Interviewer: How does a small binder grip a surface where greasy side chains lie beside charged groups and exposed backbone? That is the problem at this site on a phage tail assembly chaperone from Gemmata.

The target sequence is: MTKDDVLRAARGKPVPFEFDGFTCLLRPLSYGERQELFAWGREHAQEQGSGLALQGRLVLMALCDETGVALLEPTDLNQFGGPLVDAIALEITRRNGLDGQGSGEPGKGQSPTTPS

The starting minibinder is: SKIEKIKAKAKEILKKRGVKLTKRIIGNLNFYVFFFYGDDEDDDYSDEEIERKAENVVDVFLKDKGLAKKASQ

Designer: Nonpolar surface needs covering, while polar groups need partners to replace the water they lose. The binder's second helix lies against target Phe38, Leu54 and Leu58, and its third runs beside the target loop around Gln46. All structures here are computer models, and every effect on binding is predicted from them, not measured.

Interviewer: What is your best estimate for mutating the binder's lysine 7 to proline, valine 60 to asparagine and aspartate 64 to glutamate: is binding strengthened, weakened or preserved?

Designer: Greatly weakened, by this estimate. Binder Lys7 and Asp64 originally hydrogen-bond to the backbone of target Asp99 and Gly49, respectively. The variant cannot be placed reliably, so there are no new contacts to read. Proline may disrupt the first helix, but this step cannot isolate it. The starting design stays.

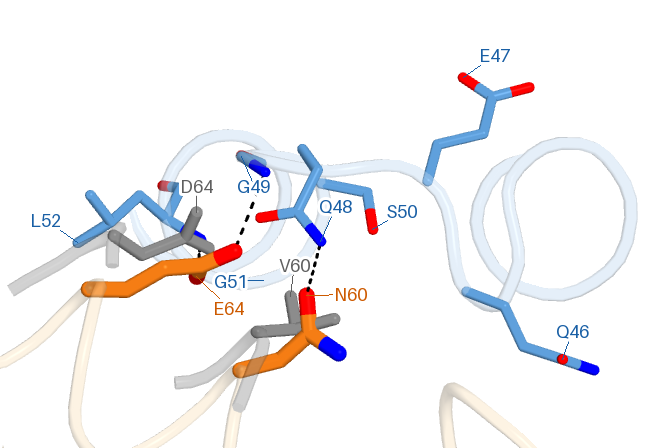
Aspartate 64 to glutamate and valine 60 to asparagine near target Gln46 through Leu52, with old side chains gray, new ones orange and target residues blue. Here and below, any dashes link polar atoms that lie close in one sampled model; the discussion ignores those that don't recur across predictions.

Interviewer: Would aspartate 39 to glycine likely compromise the binder's hold?

Designer: Unlikely; the predicted hold stays about the same. This binder loop position gives up its salt bridge to target Arg42, suggesting that the pair adds little, perhaps because water competes for both charges. The mutation is not kept.

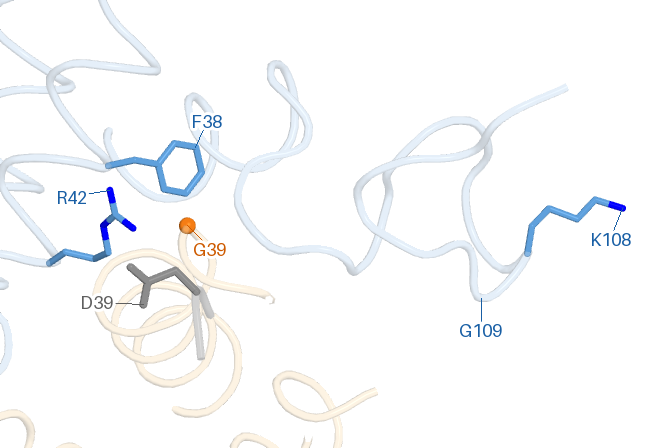
Aspartate 39 to glycine, beside target Phe38 and Arg42.

Interviewer: Label phenylalanine 34 to isoleucine as gain, loss or neutral for binding.

Designer: A predicted gain. On the second helix, Ile34 still meets target Phe38, Leu98 and Asp99, giving up Gly100, while binder Phe35 now reaches target Leu58. The smaller hydrophobic side chain may let the helix settle better. This becomes the running best.

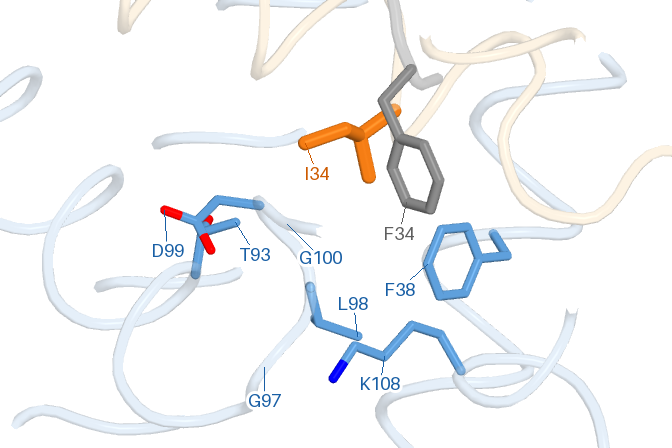
Phenylalanine 34 to isoleucine, with target Phe38, Leu98 and Asp99.

Interviewer: Do isoleucine 34 to valine, asparagine 56 to aspartate and valine 60 to alanine together strengthen, weaken or preserve binding?

Designer: They weaken it, by this estimate, and are dropped. Binder Val34 keeps target Phe38 but loses Leu98 and Asp99. On the third helix, positions 56 and 60 both release target Gln46, and 56 loses its hydrogen bond to the target's Ala45 backbone. Either region could be responsible.

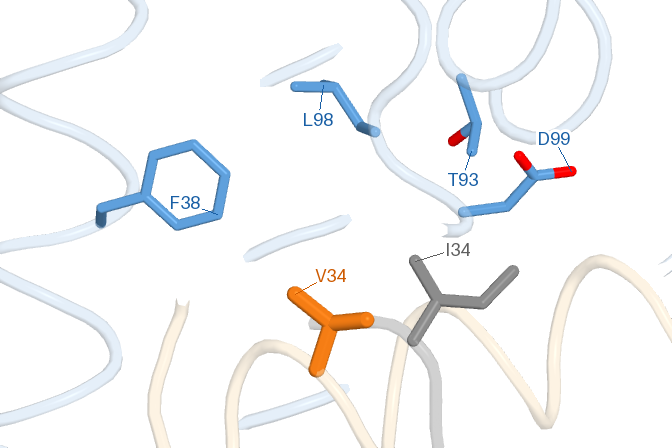
Isoleucine 34 to valine, with target Phe38, Leu98 and Asp99.

Interviewer: Would asparagine 28 to leucine, phenylalanine 31 to methionine and valine 60 to lysine compromise the hold?

Designer: Unlikely; it is expected to tighten. Binder Lys60 replaces contact with target Gln46 by hydrogen bonds to Ser50 and the backbone of Ala45 and Glu47; its long reach and amine plausibly suit that loop's carbonyls. On the second helix, Leu28 touches target Asp86 without the former hydrogen bond, and position 31 moves from target Leu54, Gln55 and Leu58 to Ala89, Leu90 and Thr93. All three carry forward, their separate shares unknown.

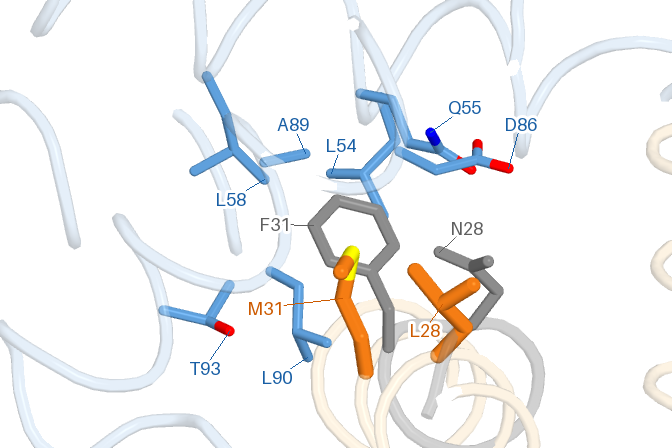
Phenylalanine 31 to methionine and asparagine 28 to leucine, with target Asp86, Ala89, Leu90 and Thr93.

Interviewer: Gain, loss or neutral for phenylalanine 35 to glutamine with phenylalanine 36 to tyrosine?

Designer: A large predicted loss. Binder Phe35, on the second helix, spans target Leu37, Phe38, Leu54, Leu58, Thr93 and Leu98; glutamine retains only Leu54. Binder Tyr36 adds hydrogen bonds to target Ser50 and Gly51 but loses Trp40 and His44. The new bonds apparently cannot repay the lost nonpolar contact, and both phenylalanines stay.

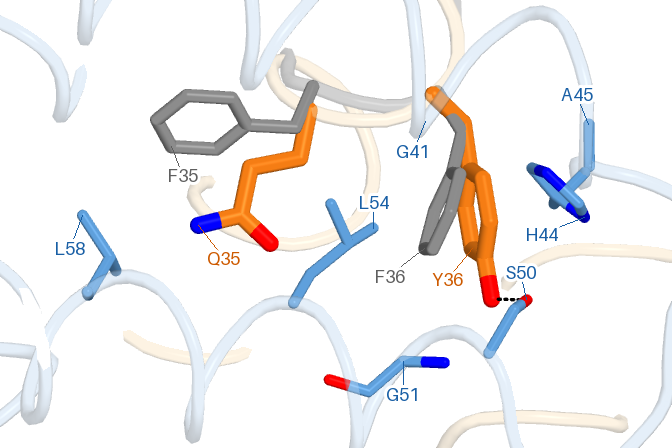
Phenylalanine 35 to glutamine and phenylalanine 36 to tyrosine, with target Ser50, Gly51, Leu54 and Leu58.

Interviewer: What is your estimate for asparagine 56 to serine, lysine 60 to glycine and aspartate 64 to isoleucine?

Designer: Weaker binding is predicted, so the running best stands. The third helix surrenders hydrogen bonds to target Ala45, Gln46, Glu47, Ser50 and Leu52. Binder Ile64 does rest against target Gly49, Gly51 and Leu52, but this stretch seems to prefer polar partners.

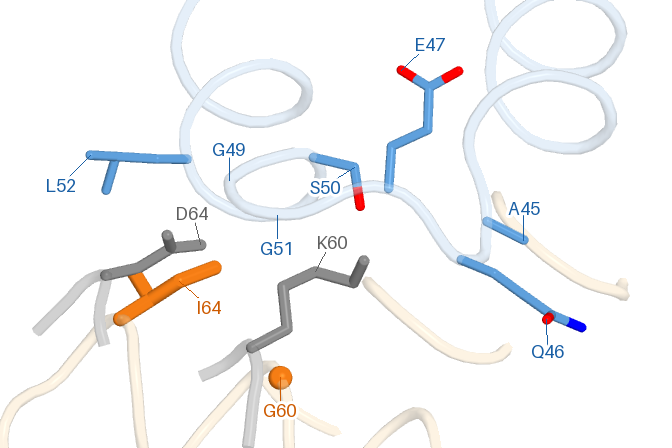
Aspartate 64 to isoleucine and lysine 60 to glycine, with target Ala45, Glu47, Ser50 and Leu52.

Interviewer: Would phenylalanine 36 to glutamate with lysine 60 to phenylalanine compromise the hold?

Designer: Yes, severely, by prediction, and neither is kept. No trustworthy bound arrangement emerges. Plausibly, a charge is costly where the binder's ring lay against target Trp40 and Leu54, and phenylalanine at 60 cannot supply lysine's hydrogen bonds.

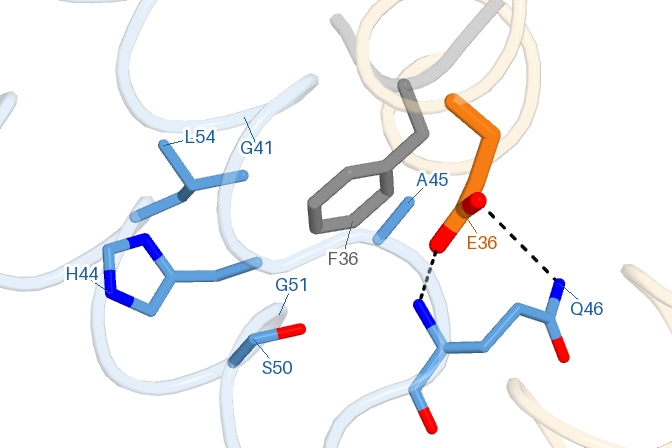
Phenylalanine 36 to glutamate, with target Gly41, Ala45 and Leu54.

Interviewer: How would you label asparagine 30 to aspartate, phenylalanine 36 to isoleucine and aspartate 64 to glycine?

Designer: A large computed loss, so all are discarded. The binder shifts on the target. Its Ile36 keeps target Trp40, His44 and Ala45 but loses Gly41, Ser50, Gly51 and Leu54, perhaps because a branched chain cannot lie like a flat ring. Binder Gly64 also forfeits the hydrogen bond to target Leu52, while position 30 has little contact either way.

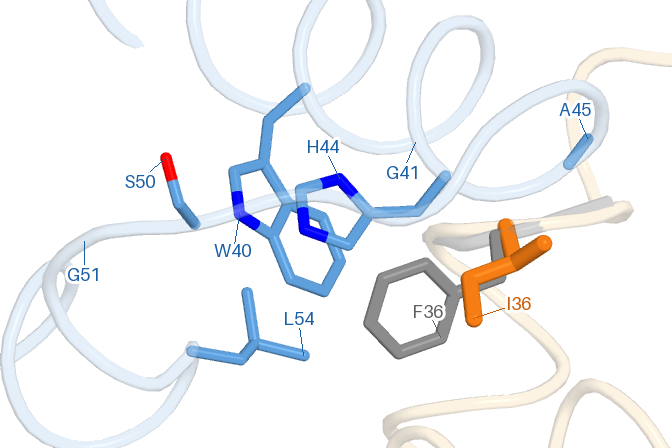
Phenylalanine 36 to isoleucine, with target Trp40, His44, Ala45 and Leu54.

Interviewer: Does methionine 31 to tyrosine with isoleucine 34 to glutamate strengthen, weaken or preserve binding?

Designer: It weakens it sharply, by this estimate, and the binder's placement becomes uncertain. Tyrosine may crowd methionine's spot by target Leu90 and Thr93, and glutamate may sit poorly between the target's nonpolar Phe38 and acidic Asp99. The running best is unchanged.

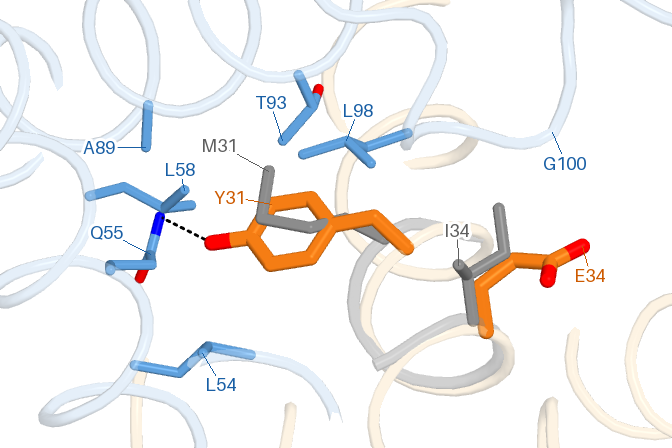
Methionine 31 to tyrosine and isoleucine 34 to glutamate, with target Leu54, Leu58, Thr93 and Leu98.

Interviewer: Would aspartate 64 to glutamate with lysine 65 to histidine compromise the hold?

Designer: Unlikely; the modelled hold tightens, and both mutations join the running best. Where binder Asp64 bonded to the backbone of target Leu52, Glu64 bonds along Gly49, Ser50, Gly51 and Leu52. Its extra length probably lets it cap the free amide groups at the start of that target helix. Binder His65 keeps the hydrogen bond to target Gln55, while the salt bridge to target Asp86 passes to binder Arg24. In hindsight, glutamate alone seems an unlikely cause of the first step's loss.

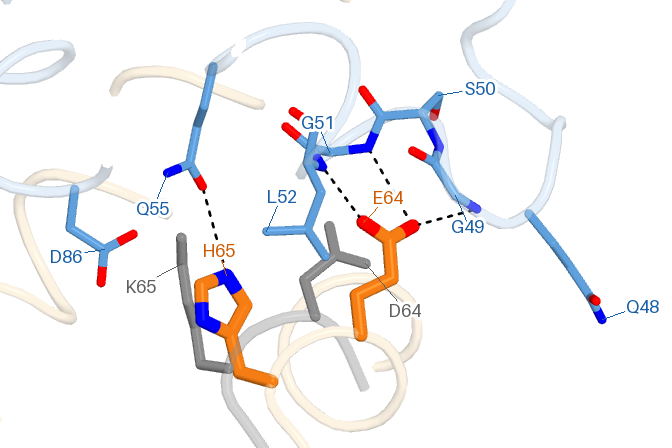
Aspartate 64 to glutamate and lysine 65 to histidine, with target Gly49 through Leu52, Gln55 and Asp86.

Interviewer: Gain, loss or neutral for phenylalanine 35 to tryptophan with phenylalanine 36 to leucine?

Designer: A large loss, as modelled, so neither stays. Binder Trp35 keeps target Leu54 and Leu58 but trades Leu37, Phe38 and Leu98 for Gly51 and Gln55. Binder Leu36 holds only target Ala45. Both replacements are hydrophobic, which suggests that shape matters too.

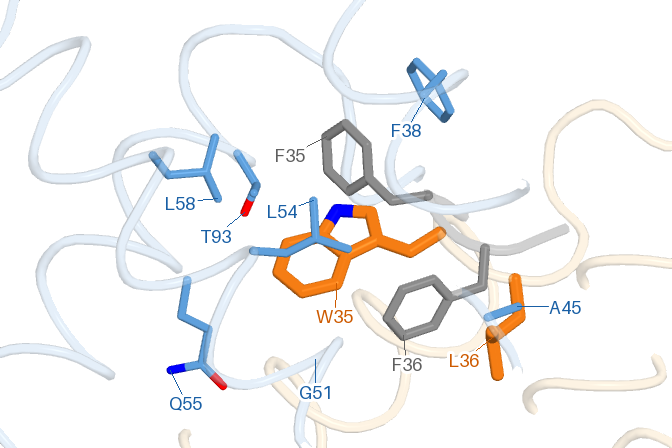
Phenylalanine 35 to tryptophan and phenylalanine 36 to leucine, with target Phe38, Ala45, Leu54 and Leu58.

Interviewer: On this running best, what is your estimate for aspartate 39 to glycine?

Designer: Binding is roughly preserved, by this estimate. The salt bridge to target Arg42 again disappears at no clear cost, reinforcing the idea that it is dispensable. Aspartate remains.

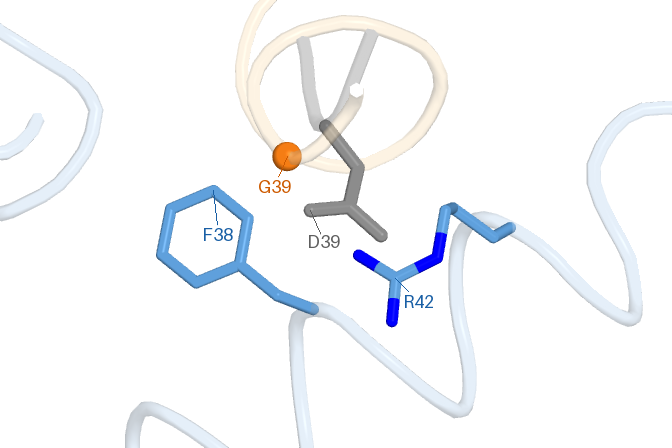
Aspartate 39 to glycine, with target Phe38 and Arg42.

Interviewer: Would glutamate 4 to aspartate with lysine 16 to glutamate compromise the hold?

Designer: Unlikely; it is expected to stay much the same. Neither first-helix position has lasting contact with the target before or after, which probably explains why even a charge reversal is tolerated. Neither is adopted.

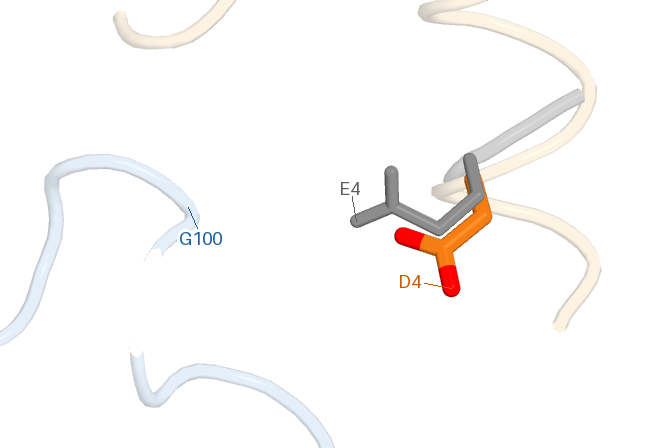
Glutamate 4 to aspartate, with target Gly100.

Interviewer: How would you label arginine 24 to asparagine with methionine 31 to alanine?

Designer: A large predicted loss. Binder Met31 by now touches target Leu54, Leu58, Ala89, Leu90 and Thr93; alanine reaches only Thr93, probably leaving a hollow. On the same helix, Asn24 exchanges the salt bridge to target Asp86 for new contacts, including hydrogen bonds to Arg94 and Gln110, apparently too little compensation. The running best stands.

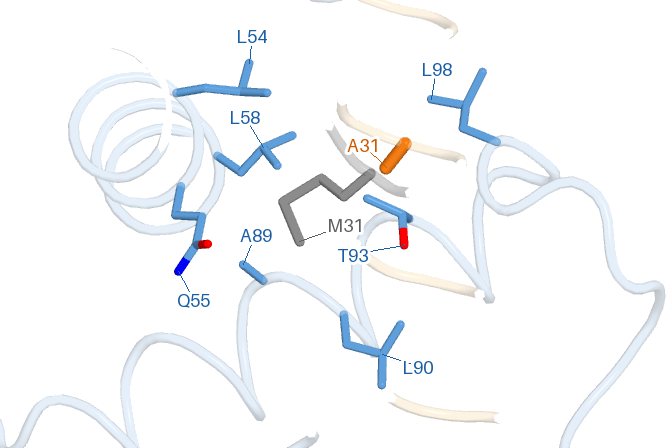
Methionine 31 to alanine, with target Leu54, Leu58, Leu90 and Thr93.

Interviewer: Does arginine 24 to tryptophan with phenylalanine 36 to arginine strengthen, weaken or preserve binding?

Designer: It weakens it greatly, by this estimate, and both are dropped. Without a dependable model of the complex, I can only infer why: tryptophan cannot form the salt bridge to target Asp86, and arginine brings charge into the ring's seat by target Gly41, Ala45 and Leu54.

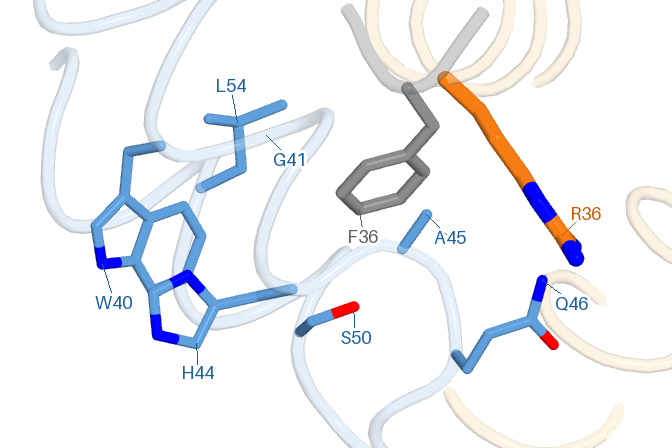
Phenylalanine 36 to arginine, with target Gly41, Ala45 and Leu54.

Interviewer: Would glutamate 4 to aspartate alone compromise the hold?

Designer: Unlikely; the computed hold hardly changes. The side chain shortens but keeps its charge, and neither version steadily engages the target. Glutamate stays.

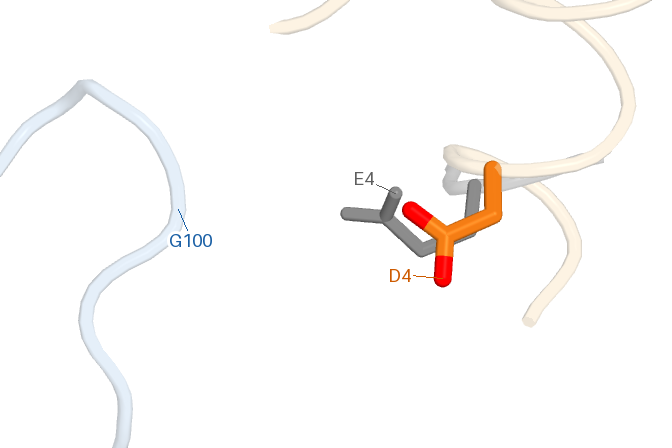
Glutamate 4 to aspartate, shown with target Gly100.

Interviewer: Gain, loss or neutral for lysine 7 to arginine with tyrosine 32 to valine?

Designer: A predicted loss, so neither carries forward. Binder Tyr32, on the second helix, lies against target Gly51, Leu54 and Gln55 and hydrogen-bonds to Gln55; valine keeps only Leu54. Binder Arg7 gains a bond to the target's Leu98 backbone where lysine merely grazed Gly100. That makes losing tyrosine the likelier cause, though the step does not separate them.

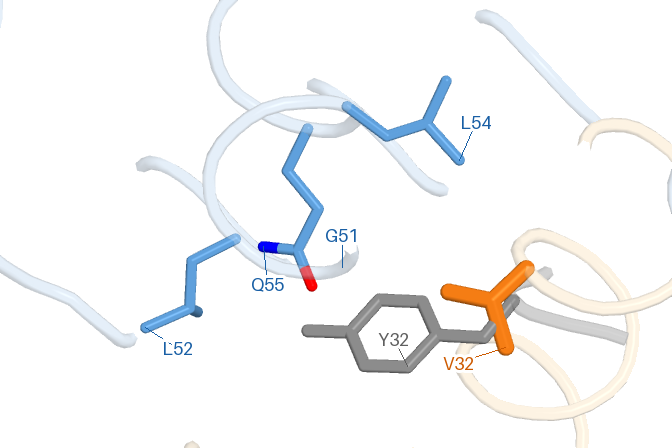
Tyrosine 32 to valine, with target Gly51, Leu54 and Gln55.

Interviewer: Which design is best overall?

Designer: The one combining asparagine 28 to leucine, phenylalanine 31 to methionine, phenylalanine 34 to isoleucine, valine 60 to lysine, aspartate 64 to glutamate and lysine 65 to histidine. It is predicted to bind far better than the start, with a confidently modelled interface.

Its sequence is: SKIEKIKAKAKEILKKRGVKLTKRIIGLLNMYVIFFYGDDEDDDYSDEEIERKAENVVDKFLKEHGLAKKASQ

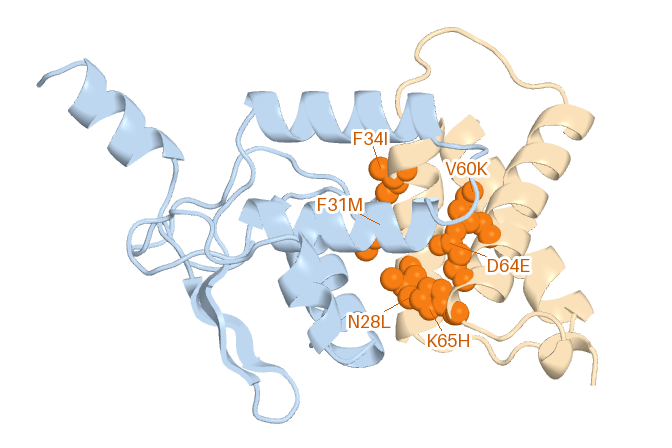
The whole final complex, with the target pale blue, the binder pale orange and side chains that differ from the start as orange spheres.

Interviewer: What does this target want from a binder?

Designer: The predictions favor a closely fitted hydrophobic face on the binder's second helix: flexible methionine at 31, isoleucine at 34 against target Phe38, and phenylalanines at 35, among the target's leucines, and 36, against its Gly41, Ala45 and Gly51. Binder Tyr32 adds a ring that also bonds to target Gln55, and binder Leu28 and Arg24 flank target Asp86.

On the third helix, they favor long polar side chains that reach target backbone: lysine at 60 for the loop and glutamate at 64 for the helix start, with histidine at 65 alongside. Binder positions 4, 16 and 39 appear tolerant of the changes tried.

They argue against charge or reshaping in the hydrophobic face, trimming positions 31, 32 or 34, stripping the third helix's hydrogen bonds, and proline within a helix. Most of these lessons are inferred from grouped mutations; among the predicted gains, only isoleucine at 34 is tested alone.